Student: The target is a putative restriction endonuclease domain-containing protein from Eubacteriales.

Its sequence is: MAIPQKQIYTEIDYYTLPEDVRAELIDGQIYYQTAPSRIHQKILGKIHQKIANYIDLKAGLCEVYPSPFAVKLWEERTTIVEPDISVICDPNKLTERGCTGAPDWIIEIISPGNSSHDYVRKLNLYAGAGVREYWIVNPINRTVLVYYLEESKFEVSSYTFQDKIKVNIYDDFWINFMEINP

The starting minibinder is: MKEILEEIIKIAEELTDITEKAEEKFSDYVEATFGKEVWADDENESTLIANSFLDIALDLNTIKMKAENLLKQ

Co-folded model of the target and the binder:
Amino acid sequence: MAIPQKQIYTEIDYYTLPEDVRAELIDGQIYYQTAPSRIHQKILGKIHQKIANYIDLKAGLCEVYPSPFAVKLWEERTTIVEPDISVICDPNKLTERGCTGAPDWIIEIISPGNSSHDYVRKLNLYAGAGVREYWIVNPINRTVLVYYLEESKFEVSSYTFQDKIKVNIYDDFWINFMEINP
Amino acid sequence: MKEILEEIIKIAEELTDITEKAEEKFSDYVEATFGKEVWADDENESTLIANSFLDIALDLNTIKMKAENLLKQ
Repeated sequence: MAIPQKQIYTEIDYYTLPEDVRAELIDGQIYYQTAPSRIHQKILGKIHQKIANYIDLKAGLCEVYPSPFAVKLWEERTTIVEPDISVICDPNKLTERGCTGAPDWIIEIISPGNSSHDYVRKLNLYAGAGVREYWIVNPINRTVLVYYLEESKFEVSSYTFQDKIKVNIYDDFWINFMEINP
Repeated sequence: MKEILEEIIKIAEELTDITEKAEEKFSDYVEATFGKEVWADDENESTLIANSFLDIALDLNTIKMKAENLLKQ
């Protein structure tokens, strides 16, 4: 029986990684990311555009950021993630390096070859950090899982790419996934 | 009800560990047999099977999280 050897990494270690290395720091461990596919980038760009347009129309305080964008979920816990899309509505959380504290809404787009348990770990991290809404967009089976986590809720709804999907944190915003990747 | 919920959480955790090991073995088999580039093909049977492991992991987590929320009540 082998006990995994753990080297504990810090925030400084994360920020001193080579510029061409993409990684996340989760509870002191570095998780390297592969380059996204063209389809992943297309879906990310289209979703980001829909959100940015809504935010511009609403004239609110929210800002939306595509990856790479560093989100330090806690001040004292060694966890820095790089979600595909982050929506932050509290400007006090925005820093020169990214975001400190939980975004209001995180969207992750599935990439084949990543461990499924990484997505479950992130769901639990985001719920614990106070993320209000979390979407898992799966282009492989063309589904969208929407987790509404606000106020200790754990509400999950399943949609397909044929649906208009209500964004729970807003009163009047839907994303029509037929327009994202028909 | 509390004891039943705790048992459900424990079972979900055990099943999560089992499926994680199975997913790792499947991924190792696919990469050794077909190479890592197979993952770029969203319609490949290996990719579809790998996606089923994700569905299982998310469902088990949903069972666990909902049972934990009921314990808080």

Tutor: Every structure and binding effect here, however plausible, is a prediction and has not been measured.

Student: What happens with the binder swaps E23->Q and D55->Q?

Tutor: E23, in helix 1, hydrogen bonds to the side chain and backbone of target S116, while D55, in helix 3, grazes target N141. The modelled interface holds about level, so the starting design remains the parent sequence. The pose shifts, with Q23 bonding to the backbone of target N114 and Q55 to target N138, N141 and T143. Gains and losses may cancel.

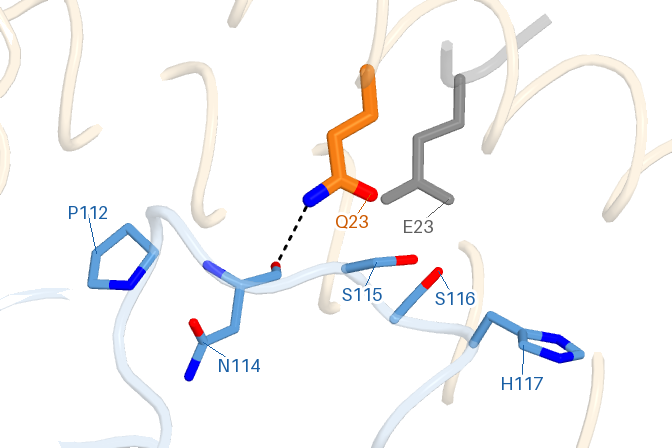
E23->Q near target N114, S115 and S116, with the old side chain gray, the new one orange and target residues blue. The close-ups each come from a single predicted structure, whose polar contacts are dashed; the discussion ignores those that don't recur across predictions.

Student: And T16->V, at a helix 1 position with no steady target contact?

Tutor: The modelled interface improves greatly, and this variant becomes the parent sequence. V16 only brushes target V120, but binder L58 now packs against target L145, and binder T62 hydrogen bonds to target Y147. Replacing a hydroxyl with a methyl may suit the greasy surroundings and settle the helices, though so light a contact hardly explains the size of the gain.

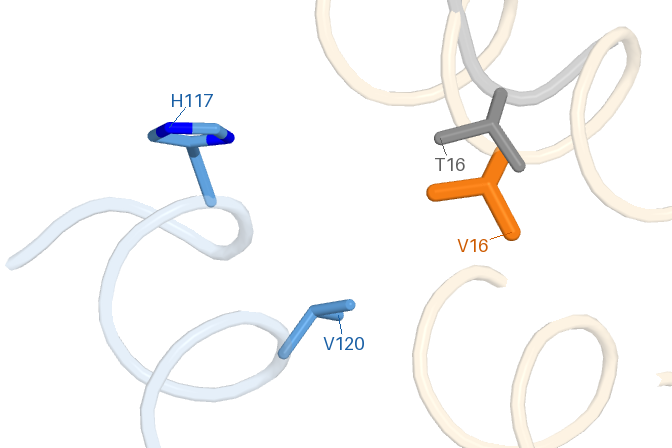
T16->V beside target H117 and V120.

Student: Binder E23 lies against target S115 and bonds to S116. What does E23->V do?

Tutor: The modelled interface deteriorates. V23 makes no steady contact, and the hydrogen bond from binder E20 to target H117 also disappears. Valine is probably too short and too nonpolar to engage this polar stretch.

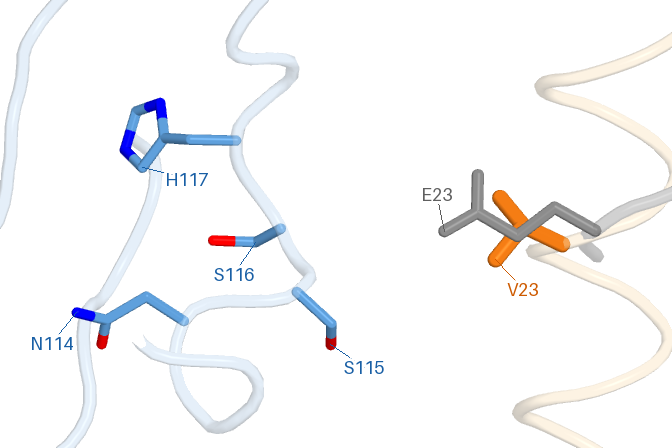
E23->V with target N114, S115, S116 and H117.

Student: What about A57->V together with M65->R?

Tutor: Both sit in helix 3, where A57 lightly touches target S116 and V120, and M65 rests on target L123 and F154. The modelled interface deteriorates so badly that no reliable binding pose emerges. Valine could crowd a tight spot, and arginine brings charge to a hydrophobic patch, but their effects cannot be separated.

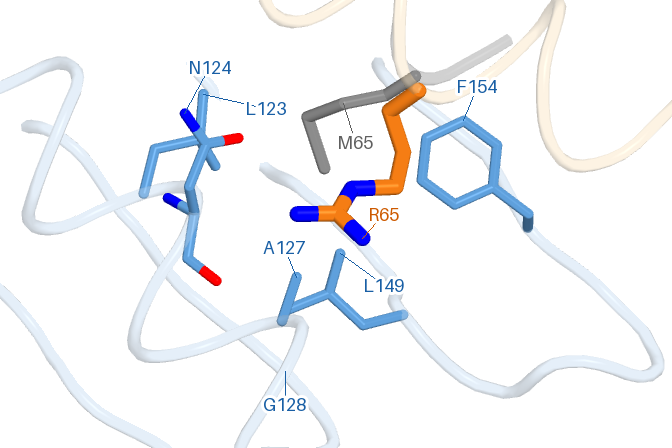
M65->R overlaid on the parent's pose, near target L123, A127 and F154.

Student: Binder L58 packs against target V120, I136 and L145. How does L58->V fare?

Tutor: It makes the modelled interface deteriorate. V58 merely skims those residues, along with target Y119, L123 and Y147. Valine is just as nonpolar in character but shorter, so leucine's reach seems necessary to fill this hollow.

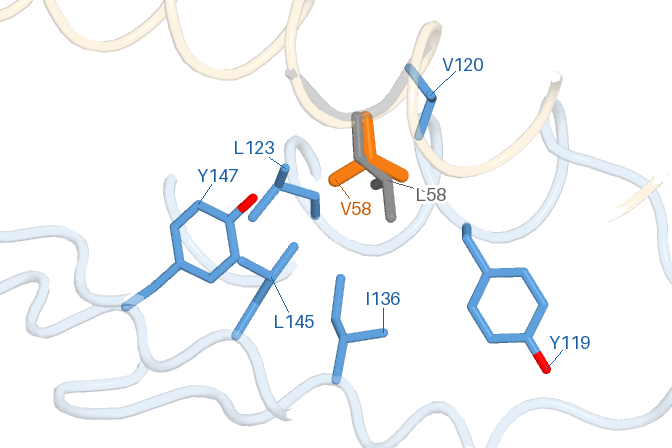
L58->V among target V120, I136, L145 and their neighbours.

Student: Suppose E23->R is combined with M65->S.

Tutor: In the parent sequence, E23 bonds to target S116, and M65 covers target L123 and F154. The modelled interface deteriorates severely, leaving the binder without a dependable placement. Arginine lacks glutamate's hydrogen bond acceptors, and serine offers little hydrophobic surface. Either or both could be responsible.

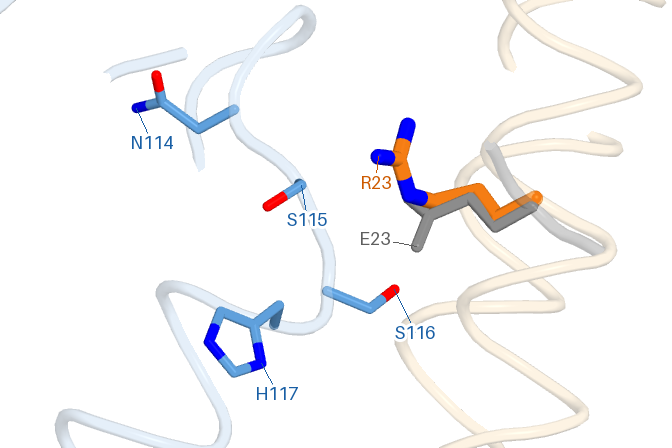
E23->R superimposed on the parent's pose, beside target S115, S116 and H117.

Student: How about E20->M with L54->Y?

Tutor: E20, in helix 1, leans on target H117 and hydrogen bonds to it. L54, in helix 3, nestles against target I110, S116 and Y119. There is a large deterioration in the modelled interface, and no trustworthy pose. Tyrosine may be too bulky for leucine's space, though methionine's share of the damage is unknown.

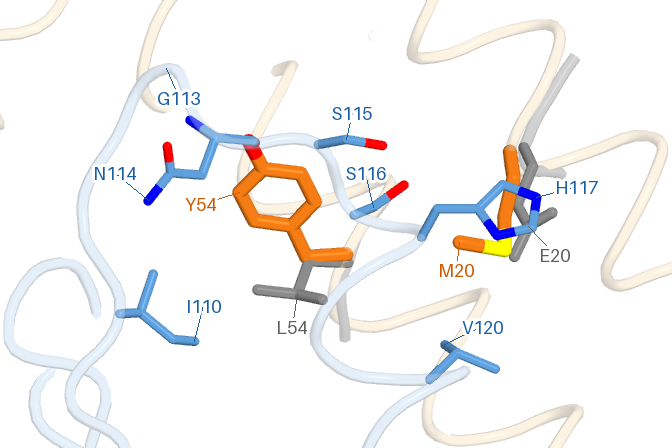
L54->Y and E20->M around target I110, S116 and H117.

Student: And E20->T with K21->N?

Tutor: E20 has that bond to target H117, while neighbouring K21 has no lasting target contact. The modelled interface improves, making this the new parent sequence. T20 packs against target S116 and H117, and N21 stays clear of the target. Binder W39 gains contact with target G113, and binder N61 with target L123. A compact residue at 20 may let the surfaces sit closer, but neither swap appears alone. The bond to H117 is evidently dispensable here.

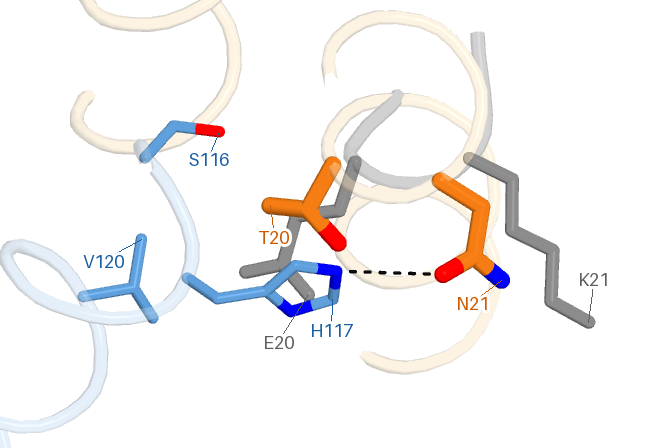
E20->T and K21->N with target S116, H117 and V120.

Student: Binder A57 now just grazes target V120. What comes of A57->L?

Tutor: The modelled interface deteriorates sharply. L57 presses on target S116, while binder T20 loses its contact there and binder N61 loses target L123. The larger side chain may act as a wedge, which also fits the earlier variant with valine at 57.

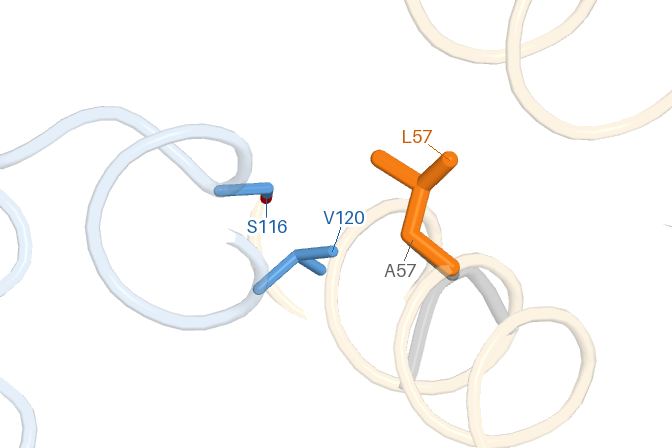
A57->L beside target S116 and V120.

Student: What if N51->H comes with L54->V?

Tutor: N51, in helix 3, hydrogen bonds to target N138 and lies against I140, and L54 contacts target I110, S116 and Y119. Together the swaps cause the modelled interface to deteriorate greatly. H51 touches target I110 and I140 without the N138 bond, and V54 no longer reaches I110. A lost polar anchor and thinner packing could each contribute.

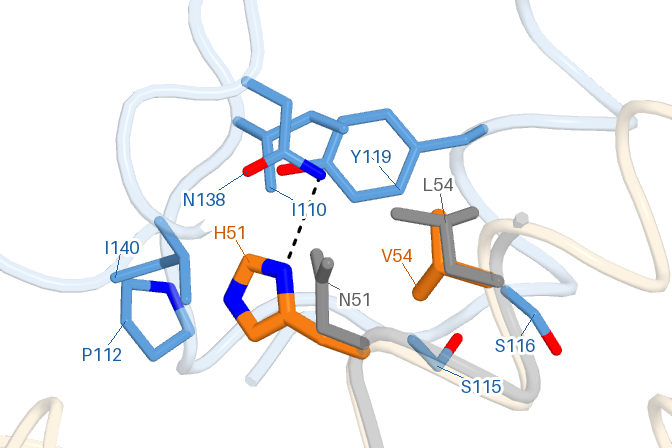
N51->H and L54->V near target I110, Y119, N138 and I140.

Student: What does L58->V do alongside N69->P?

Tutor: L58 fills the hollow at target V120, I136 and L145, and N69, near the end of helix 3, touches target F154. The modelled interface deteriorates drastically, with no credible pose. L58->V is already unfavourable alone, and proline probably adds to the harm by disrupting the helix's backbone hydrogen bonds.

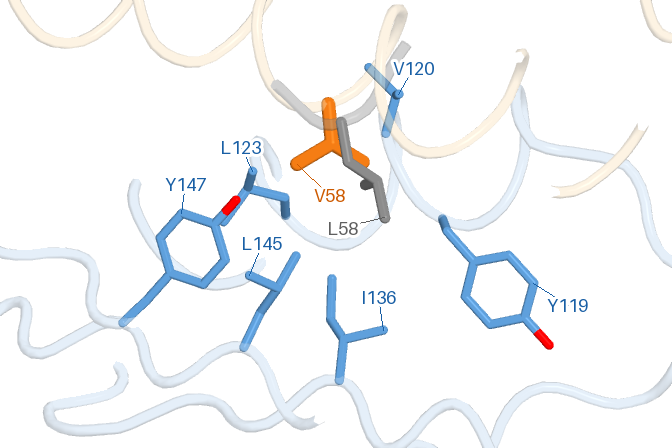
L58->V with target Y119, V120, I136 and L145.

Student: And the pair D42->Y and N69->F?

Tutor: D42, in the loop before helix 3, makes only glancing contact with target P112 and I140, and N69 rests on target F154. Here the modelled interface improves, and both swaps enter the parent sequence. Y42 spreads over target I39, P112, P139 and I140 and hydrogen bonds to target S37. F69 lies along target S152, K153 and F154. The rings plausibly cover nonpolar surface at opposite ends of the site, although the credit cannot be divided.

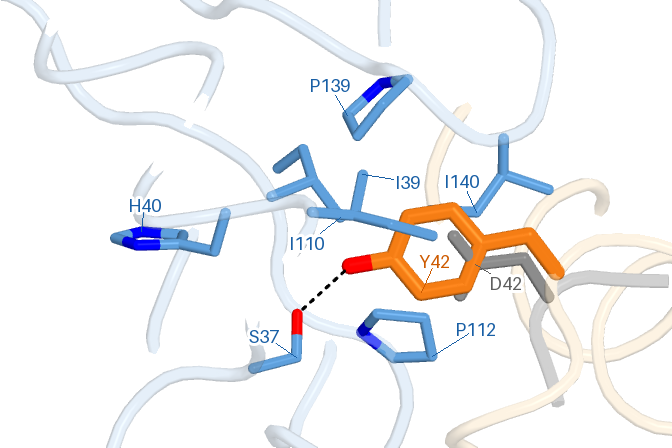
D42->Y among target S37, I39, P112, P139 and I140.

Student: Binder A50, in helix 3, scarcely reaches target S116. What is the effect of A50->Y?

Tutor: The modelled interface is essentially unchanged, so the parent sequence stays. Y50 contacts target P112, G113, N114 and I140 and bonds to the N114 backbone. However, binder Y42 loses its bond to target S37, binder D55 its bond to target N138, and binder L58 its packing on target L145. The new contacts seem to come at the expense of existing ones.

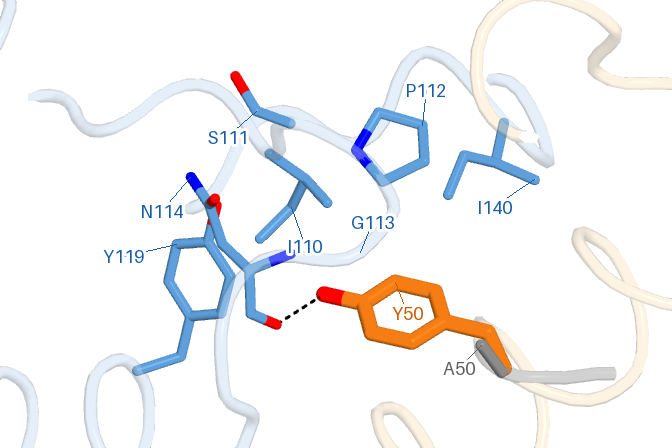
A50->Y near target P112, G113, N114 and I140.

Student: How do E23->L and N51->D turn out?

Tutor: E23 hydrogen bonds to target S116, and N51 to target N138. With these swaps the modelled interface deteriorates. D51 keeps the N138 bond and the contact with target I140, whereas L23 touches S116 without bonding. Binder V16 and L58 also lose some packing. A nonpolar residue at 23 is a likely culprit, given the valine result, but the new charge at 51 may matter too.

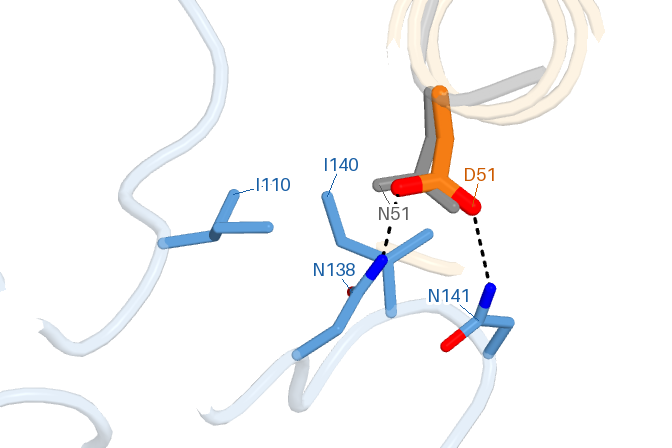
N51->D with target I110, N138, I140 and N141.

Student: Binder M65 sits on target L123 and F154. What about M65->F?

Tutor: That swap makes the modelled interface deteriorate. F65 keeps those contacts and adds target A127, yet binder N61 and K64 lose their hydrogen bonds to target N124. The rigid ring may displace this part of helix 3, where flexible methionine can adapt.

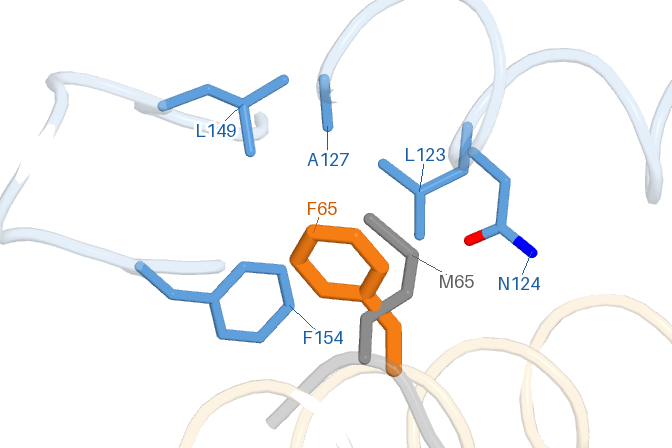
M65->F beside target L123, N124, A127 and F154.

Student: And N61->D with F69->P?

Tutor: Binder N61 packs against target V120 and L123 and bonds to N124, while F69 covers target S152, K153 and F154. The modelled interface deteriorates steeply. D61 retains V120 and the N124 bond but loses L123, and P69 has no steady contact. Losing the ring, distorting the helix and placing a charge beside nonpolar residues are all possible causes.

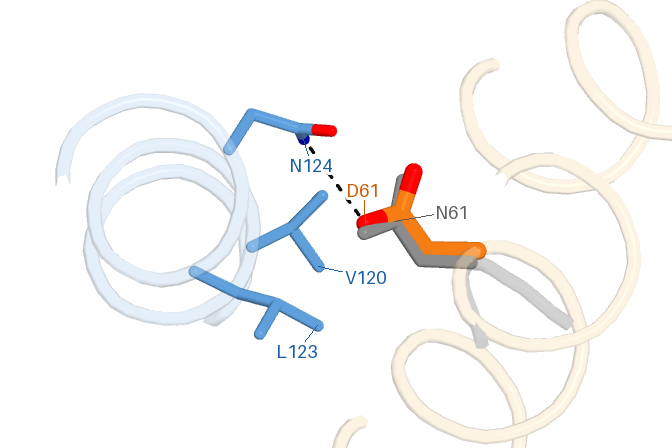
N61->D with target V120, L123 and N124.

Student: Which design comes out best overall?

Tutor: The one carrying T16->V, E20->T, K21->N, D42->Y and N69->F. Its modelled interface is confidently placed and greatly improved over the start.

Its sequence is: MKEILEEIIKIAEELVDITTNAEEKFSDYVEATFGKEVWADYENESTLIANSFLDIALDLNTIKMKAEFLLKQ

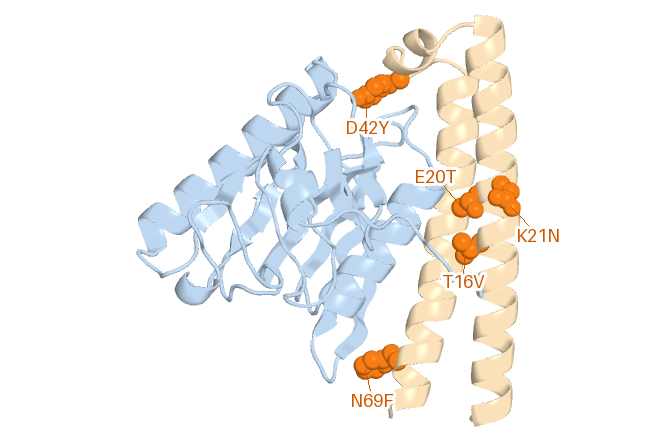
The whole final complex, with the target pale blue, the binder pale orange and the side chains that differ from the start as orange spheres.

Student: So what does this target want from a binder?

Tutor: The predictions favor a closely fitted hydrophobic stripe on helix 3: L54 against target I110 and Y119, L58 against target V120, I136 and L145, and flexible M65 against target L123 and F154. In helix 1 they favor valine at 16, beside target V120. Compact threonine at 20 and aromatic rings at 42 and 69 also fit well, though that evidence comes from paired swaps.

Around this core, the favored design places polar side chains where they can hydrogen bond: binder E23 to target S116, binder N51 and D55 to target N138, binder N61 and K64 to target N124, and binder T62 to target Y147.

The predictions argue against enlarging A57, shortening L58, or putting a nonpolar residue at 23 or phenylalanine at 65. With less certainty, they also disfavor resizing L54, a polar or charged residue at 65, and proline at 69. Extra bulk appears useful only where it covers open surface without disturbing the contacts already in place.